Single-residue edits to a nanobody against a YokE-like PH domain

A tryptophan on a β-strand marks the site on the target, a YokE-like PH domain-containing protein from Bacillaceae. The binder is a nanobody (VHH). All structures and outcomes below are computed predictions, and none has been checked by experiment.

Target sequence: MNRKITLQQDENVLSSLTGLFESFDGMQNVYFGDLFLTNKRIFVVSNKLINVKVSLWFEGEKVGNVGHSKLIVGEHRITVRWTYKGNLHHFMKTFQQLNVNA

Starting binder sequence: EVQLLESGGGEVQPGGSLRLSCAASGFTVSSSFMSWYRQAPGKQREWVSTIGRRGTTYYAESVKGRFTISRDNAKNTLYLQMSSLRAEDTAVYYCAKQKSGIIIENGSGGAYWGQGTLVTVKP

Predicted complex (target, then binder):
Amino acid sequence: MNRKITLQQDENVLSSLTGLFESFDGMQNVYFGDLFLTNKRIFVVSNKLINVKVSLWFEGEKVGNVGHSKLIVGEHRITVRWTYKGNLHHFMKTFQQLNVNA
Amino acid sequence: EVQLLESGGGEVQPGGSLRLSCAASGFTVSSSFMSWYRQAPGKQREWVSTIGRRGTTYYAESVKGRFTISRDNAKNTLYLQMSSLRAEDTAVYYCAKQKSGIIIENGSGGAYWGQGTLVTVKP
Repeated sequence: MNRKITLQQDENVLSSLTGLFESFDGMQNVYFGDLFLTNKRIFVVSNKLINVKVSLWFEGEKVGNVGHSKLIVGEHRITVRWTYKGNLHHFMKTFQQLNVNA
Repeated sequence: EVQLLESGGGEVQPGGSLRLSCAASGFTVSSSFMSWYRQAPGKQREWVSTIGRRGTTYYAESVKGRFTISRDNAKNTLYLQMSSLRAEDTAVYYCAKQKSGIIIENGSGGAYWGQGTLVTVKP
């Protein structure tokens, strides 16, 4: 099981990726690590060198995607630049199908 | 301006209980992701719990089942009810207003912070 993520009540991992991604919050940050898509959030975990654990909870946020590699959760944008493990198309389709705020 | 004032910290025996309060001004608590964090001496600040805008609650594994986050919208106040306290819960506890809906679990970015309230669980 995914020891990198602590699941909350009624939370399930639907897809995950390992790769290189950019996170934009006024500053461009590039990370290598894991993205977990659950029914409740995007959870970001960087590799061992940069120990970053971040949750982008969907509750009350506008969520969506731009093209086939950009995810938007509220004011935060994640661009998947390169995928090492996992299926980007499956990840993005699963996110789009959640339609958590439509 | 955002202001957060924590209270309710103190000394307690193992297995004891405390309730922390965070009086907020300059914004509406129910319109924000609100969190509690803690920082033990020599360690980085760590996420404890969050309450979302719709009232959904989230907890770190280490406190699940022992701590309860809540809010009183009429008083614009955030609470943390701590039960079954252990020595490893000793820390300065911080109230946080999250800036952008991003919850950093291992660090201190992305939020407005109070001054903290010390909780000491005696061995």

Numbering runs sequentially along each chain and follows no antibody scheme. The tryptophan, target Trp57, contacts binder Phe33, Tyr58 and Ile103, one from each CDR. CDR3 pairs with the backbone of the same strand at target Lys53 and Ser55, while CDR2 meets the acidic loop carrying target Glu59 and Glu61. Each trial edits the working design, the best binder so far, and only improvements are carried forward.

Trial 1. The edit p.Ile104Val shortens a CDR3 residue that grazes target Lys53 and Val54. Predicted binding is on par with that of the working design. Valine keeps the same marginal contacts, suggesting that the extra methyl group of isoleucine contributes little.

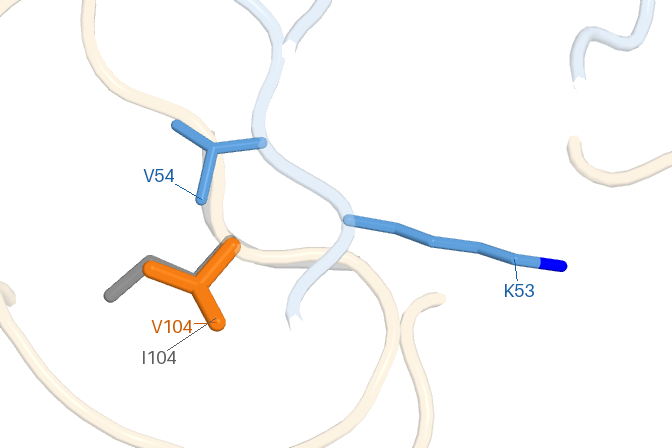
The p.Ile104Val site, with the old side chain in gray, the new one in orange, and target Lys53 and Val54 in blue. Only one of the repeated predictions is pictured each time, with dashes for its possible hydrogen bonds; some don't hold up in repeat predictions, and the text doesn't count them.

Trial 2. In CDR3, p.Glu105Tyr replaces a glutamate that forms a salt bridge with target Arg41, hydrogen-bonds to Ser55, lies against Phe43 and Lys53, and pairs with the Lys53 backbone. The binder shows a predicted loss in affinity. Tyrosine keeps the backbone pairing and hydrogen-bonds to target Arg41 and Ser55, but lacks the salt bridge and the Phe43 contact. Its rigid ring may fit this space poorly.

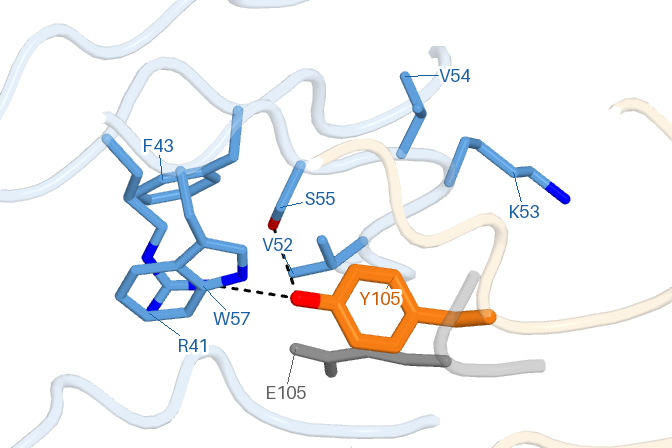
The p.Glu105Tyr site with target Arg41, Phe43, Lys53 and Ser55.

Trial 3. The edit p.Asn106Glu alters a CDR3 residue that hydrogen-bonds to the backbone of target Asn51 and Lys53 and rests against Val52 and Lys53. It is predicted to loosen binding. The glutamate cannot be placed reliably, but its side chain lacks the amide donor that probably suits these backbone groups.

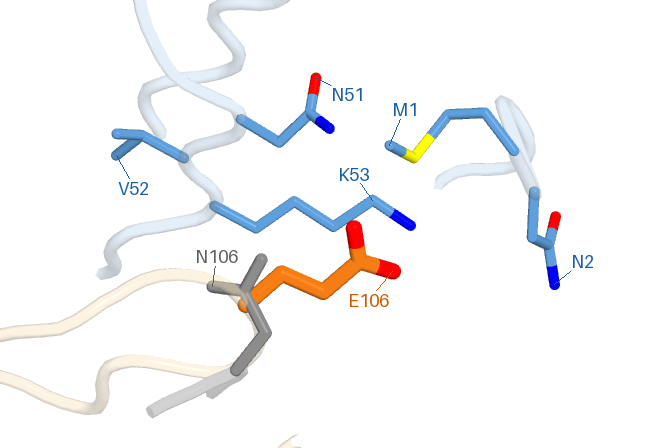
The p.Asn106Glu site with target Asn51, Val52 and Lys53.

Trial 4. With p.Ile104Asp, a charge enters CDR3 where isoleucine lightly touches target Lys53 and Val54. Computed binding is worse than that of the working design. Aspartate contacts target Val54, and binder Glu105 loses its hydrogen bond to target Ser55. A carboxylate is probably costly beside both a nonpolar residue and another acid.

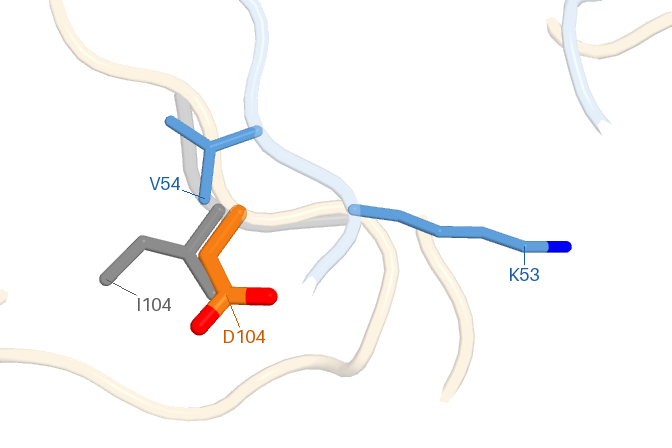
The p.Ile104Asp site with target Lys53 and Val54.

Trial 5. The edit p.Asn106Leu puts a similarly sized hydrocarbon in place of the CDR3 amide that bonds to the backbone of target Asn51 and Lys53. A large loss in affinity is predicted. No dependable pose emerges, but leucine, like glutamate, cannot donate a side-chain hydrogen bond, which may explain both results.

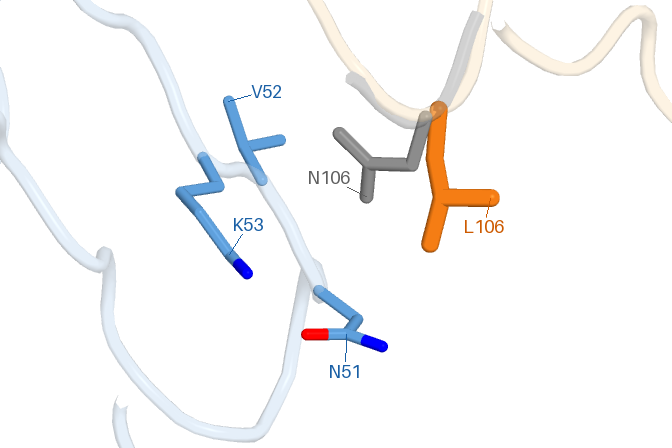
The p.Asn106Leu site with target Asn51, Val52 and Lys53.

Trial 6. In p.Ile103Ser, a small polar residue replaces the CDR3 isoleucine that lies against target Trp57 and pairs with the Ser55 backbone. The edit greatly loosens modelled binding. The new contacts are uncertain, although serine presumably offers too little nonpolar surface to cover the indole ring.

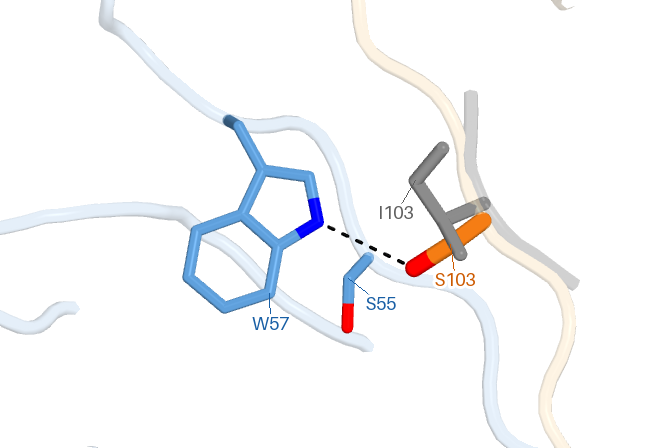
The p.Ile103Ser site with target Ser55 and Trp57.

Trial 7. The edit p.Glu105Pro changes the CDR3 residue whose backbone pairs with target Lys53 and whose side chain reaches Arg41, Phe43 and Ser55. Predicted binding is far worse than that of the working design. The resulting geometry is unresolved, but proline has no backbone NH and probably disrupts the strand pairing.

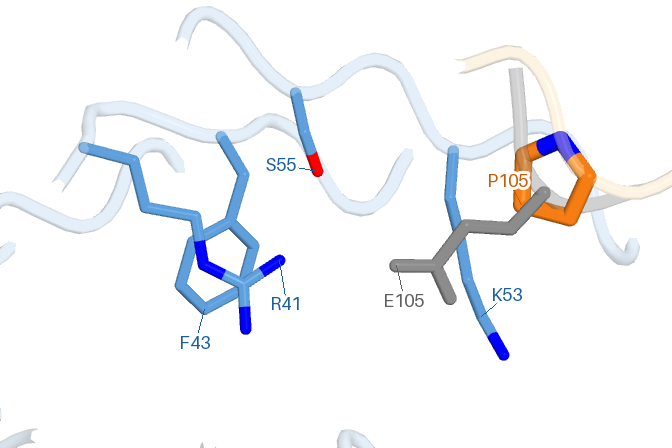
The p.Glu105Pro site with target Arg41, Phe43, Lys53 and Ser55.

Trial 8. In CDR2, p.Arg53Lys exchanges the arginine that forms a salt bridge with target Glu61 for another basic residue. The binder shows parity in computed affinity with the working design. Lysine keeps the bridge and adds a backbone hydrogen bond to target Glu59, so the two appear interchangeable here.

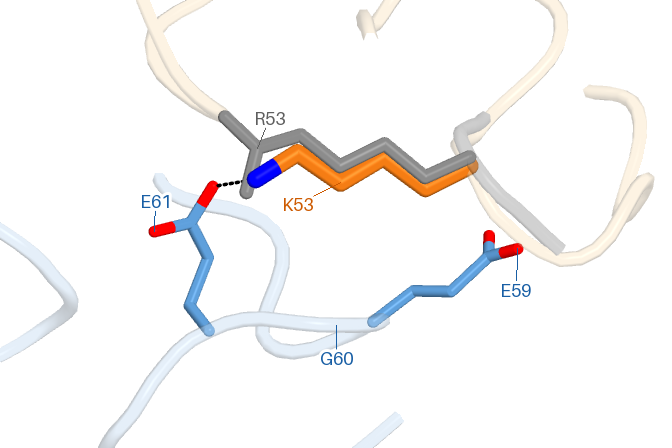
The p.Arg53Lys site with target Glu59, Gly60 and Glu61.

Trial 9. The edit p.Gly52Ile adds a branched side chain to CDR2 where glycine just brushes target Glu59. It is expected to loosen binding. Isoleucine has no reliable modelled position; its bulk may crowd the loop that surrounds this glutamate.

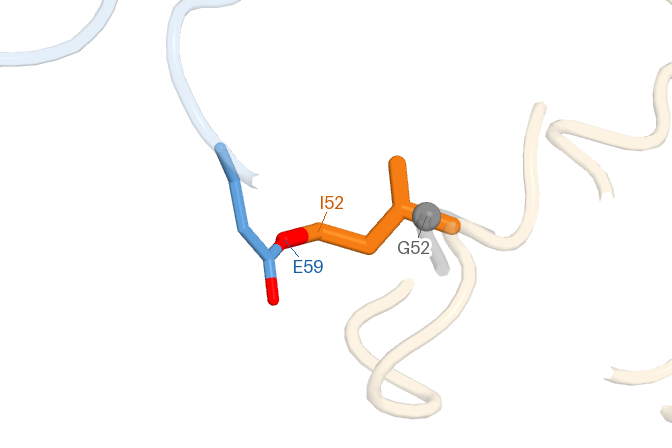
The p.Gly52Ile site with target Glu59.

Trial 10. With p.Ile103Lys, a long, charged side chain replaces the CDR3 isoleucine beside target Trp57 and Ser55. Modelled binding is far worse than that of the working design. Contacts cannot be assigned with confidence, but a flexible lysine is probably a poor substitute for compact hydrocarbon against the ring.

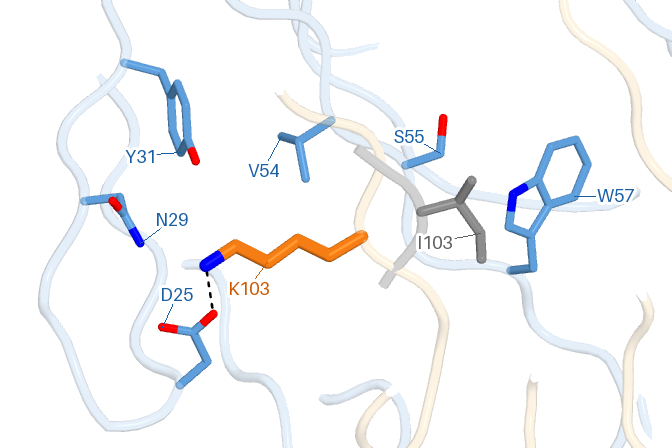
The p.Ile103Lys site with target residues including Ser55 and Trp57.

Trial 11. The edit p.Ile103Tyr places an aromatic ring at the same CDR3 contact with target Trp57. The binder shows a large predicted loss in affinity. The pose is again uncertain. Tyrosine may be too large to sit there while the backbone stays paired with target Ser55.

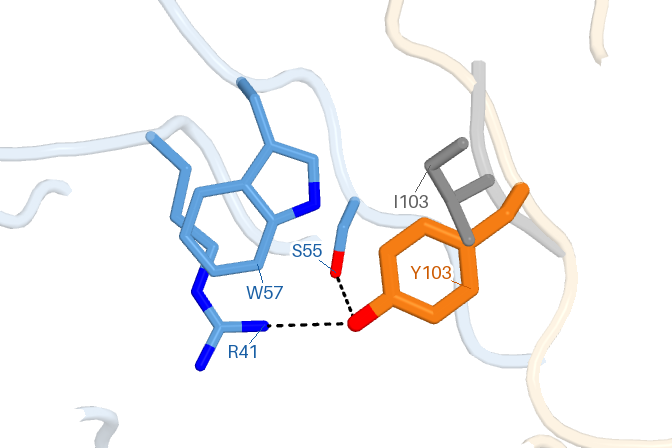
The p.Ile103Tyr site with target Arg41, Ser55 and Trp57.

Trial 12. In CDR3, p.Ile102Arg replaces an isoleucine that contacts only target His76. The edit is predicted to tighten binding and joins the working design. Arginine retains that contact, lies along target Val54 and Leu56, and forms a salt bridge with Asp25. Its length likely lets it cover nonpolar surface while delivering a charge to the acid.

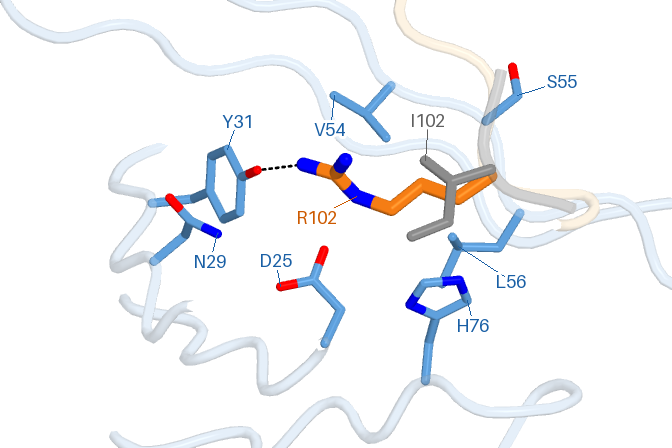
The p.Ile102Arg site with target Asp25, Val54, Leu56 and His76.

Trial 13. The edit p.Phe33Lys substitutes a basic residue for the CDR1 ring that rests on target Trp57 and Glu59. Predicted binding is far worse than that of the working design. Lysine trades those contacts for a salt bridge with target Glu61. Binder Tyr58 loses its hydrogen bond to target Glu59, and binder Gly101 loses its bonds to target Trp57 and Glu61. The ring thus seems to support the surrounding interface.

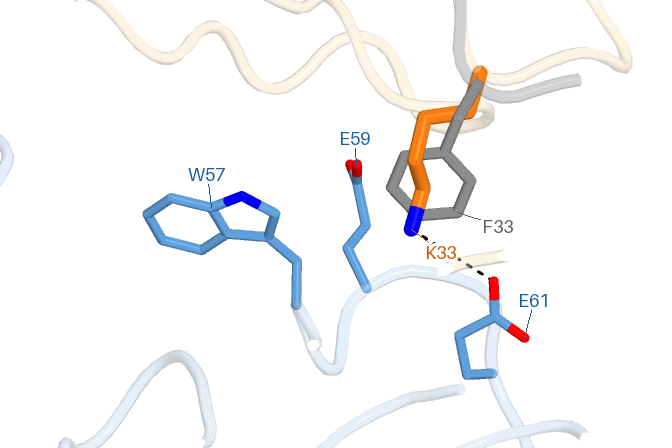
The p.Phe33Lys site with target Trp57, Glu59 and Glu61.

Trial 14. With p.Ile103Val, the CDR3 residue that contacts target Trp57 and pairs with Ser55 becomes one carbon smaller. The binder shows a predicted gain in affinity, and the edit is kept. Both interactions persist, so the contacts do not explain the gain. Valine does share the nonpolar, β-branched shape of isoleucine, which serine, lysine and tyrosine lack.

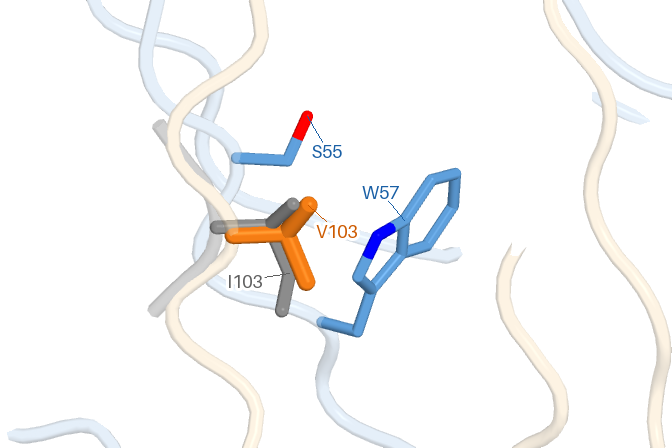
The p.Ile103Val site with target Ser55 and Trp57.

Trial 15. The edit p.Ile104Ala trims the CDR3 side chain that skims target Lys53 and Val54 to a methyl group. It tightens computed binding and is carried forward. The local contacts remain faint, but others shift. Binder Lys99 gains a backbone hydrogen bond to target His76, while binder Ser100 loses its bond to that histidine and settles against target Glu75. Binder Glu105 gives up its salt bridge with target Arg41 and its contact with Phe43. Alanine may let the whole loop seat differently.

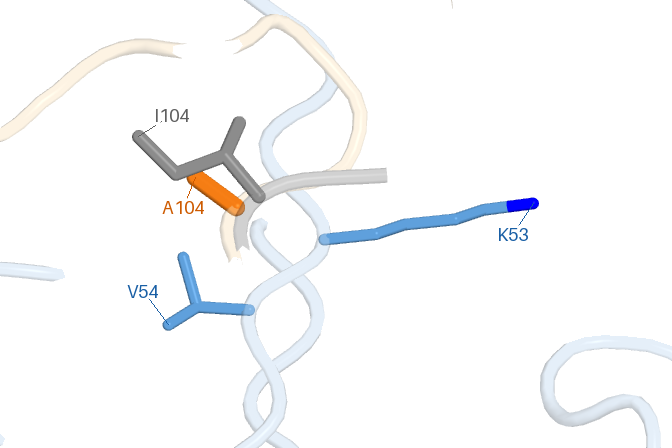
The p.Ile104Ala site with target Lys53 and Val54.

Trial 16. In p.Ala104Tyr, a large ring replaces that alanine, which scarcely reaches target Lys53 and Val54. Predicted binding is worse than that of the working design. Tyrosine lies against target Val52 and Val54, but the shifts of trial 15 reverse, and binder Phe33 loses contact with target Glu61. Loop seating appears to matter more than added local packing.

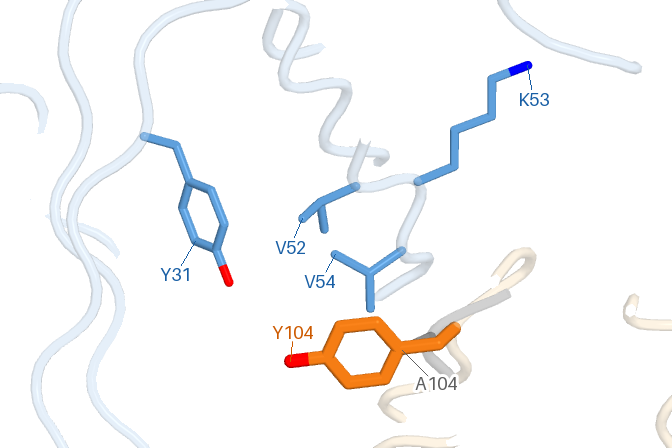
The p.Ala104Tyr site with target Val52, Lys53 and Val54.

Trial 17. The edit p.Arg53Gly removes the CDR2 side chain that touches target Gly60 and forms a salt bridge with Glu61. Affinity is expected to match that of the working design. Glycine only grazes target Glu59, binder Arg54 takes up contact with target Gly60, and binder Phe33 no longer reaches target Glu61. The bridge seems dispensable, perhaps because water competes for both charges.

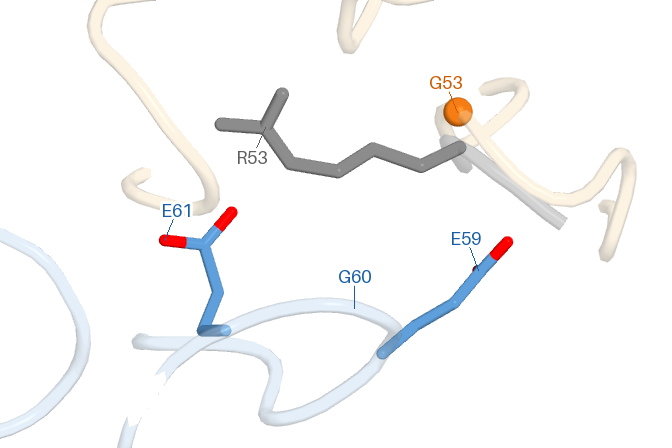
The p.Arg53Gly site with target Glu59, Gly60 and Glu61.

Trial 18. In CDR3, p.Glu105Leu replaces a glutamate that now contacts only target Lys53, through packing and backbone pairing. The edit preserves modelled binding and is not adopted. Leucine keeps both interactions and adds contact with target Phe43. With the bridge to target Arg41 already absent, the charge appears unnecessary.

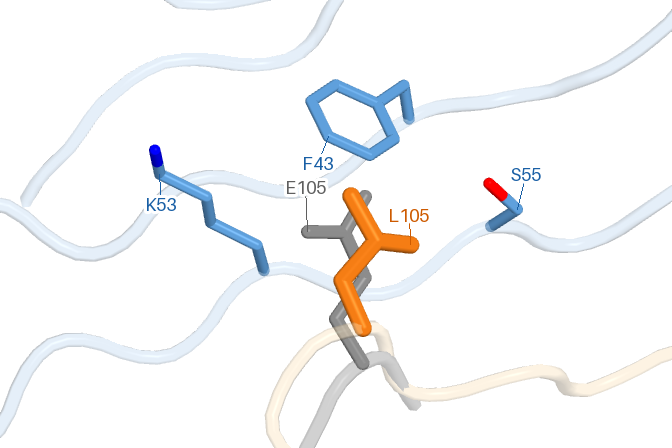
The p.Glu105Leu site with target Phe43, Lys53 and Ser55.

The best design overall combines p.Ile102Arg, p.Ile103Val and p.Ile104Ala. It is predicted to bind far better than the starting binder, and its interface is modelled with confidence.

Final binder sequence: EVQLLESGGGEVQPGGSLRLSCAASGFTVSSSFMSWYRQAPGKQREWVSTIGRRGTTYYAESVKGRFTISRDNAKNTLYLQMSSLRAEDTAVYYCAKQKSGRVAENGSGGAYWGQGTLVTVKP

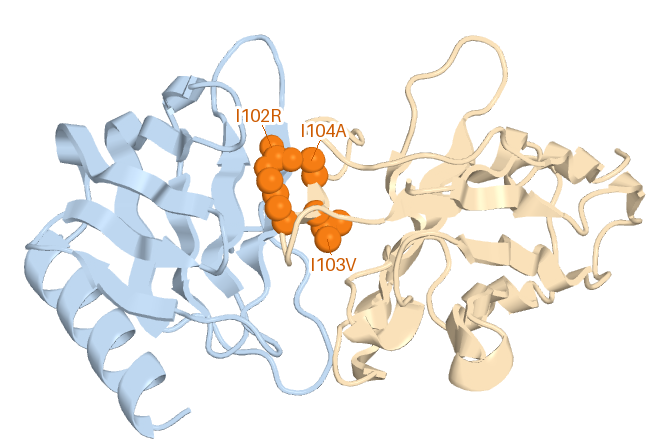
The final complex, with the target in pale blue, the binder in pale orange, and the side chains that differ from the start as orange spheres.

The predictions favor a binder whose CDR3 backbone pairs with the target strand, with binder positions 101, 103 and 105 meeting target Trp57, Ser55 and Lys53. Around the tryptophan, they favor keeping binder Phe33 and placing a compact, β-branched hydrocarbon at 103, where valine does best. Arginine suits binder position 102, within reach of target Asp25, and alanine suits 104. Binder Thr56 and Tyr58 hydrogen-bond to target Glu59, although no trial varies them. Binder position 53 is tolerant, and 105 accepts glutamate or leucine in the final background. On the binder, the predictions disfavor lysine at 33, added bulk at Gly52, polar or large residues at 103, aspartate or tyrosine at 104, and proline or tyrosine at 105. They also favor keeping binder Asn106, although it is varied only in the starting design and is not among the final design's main contacts.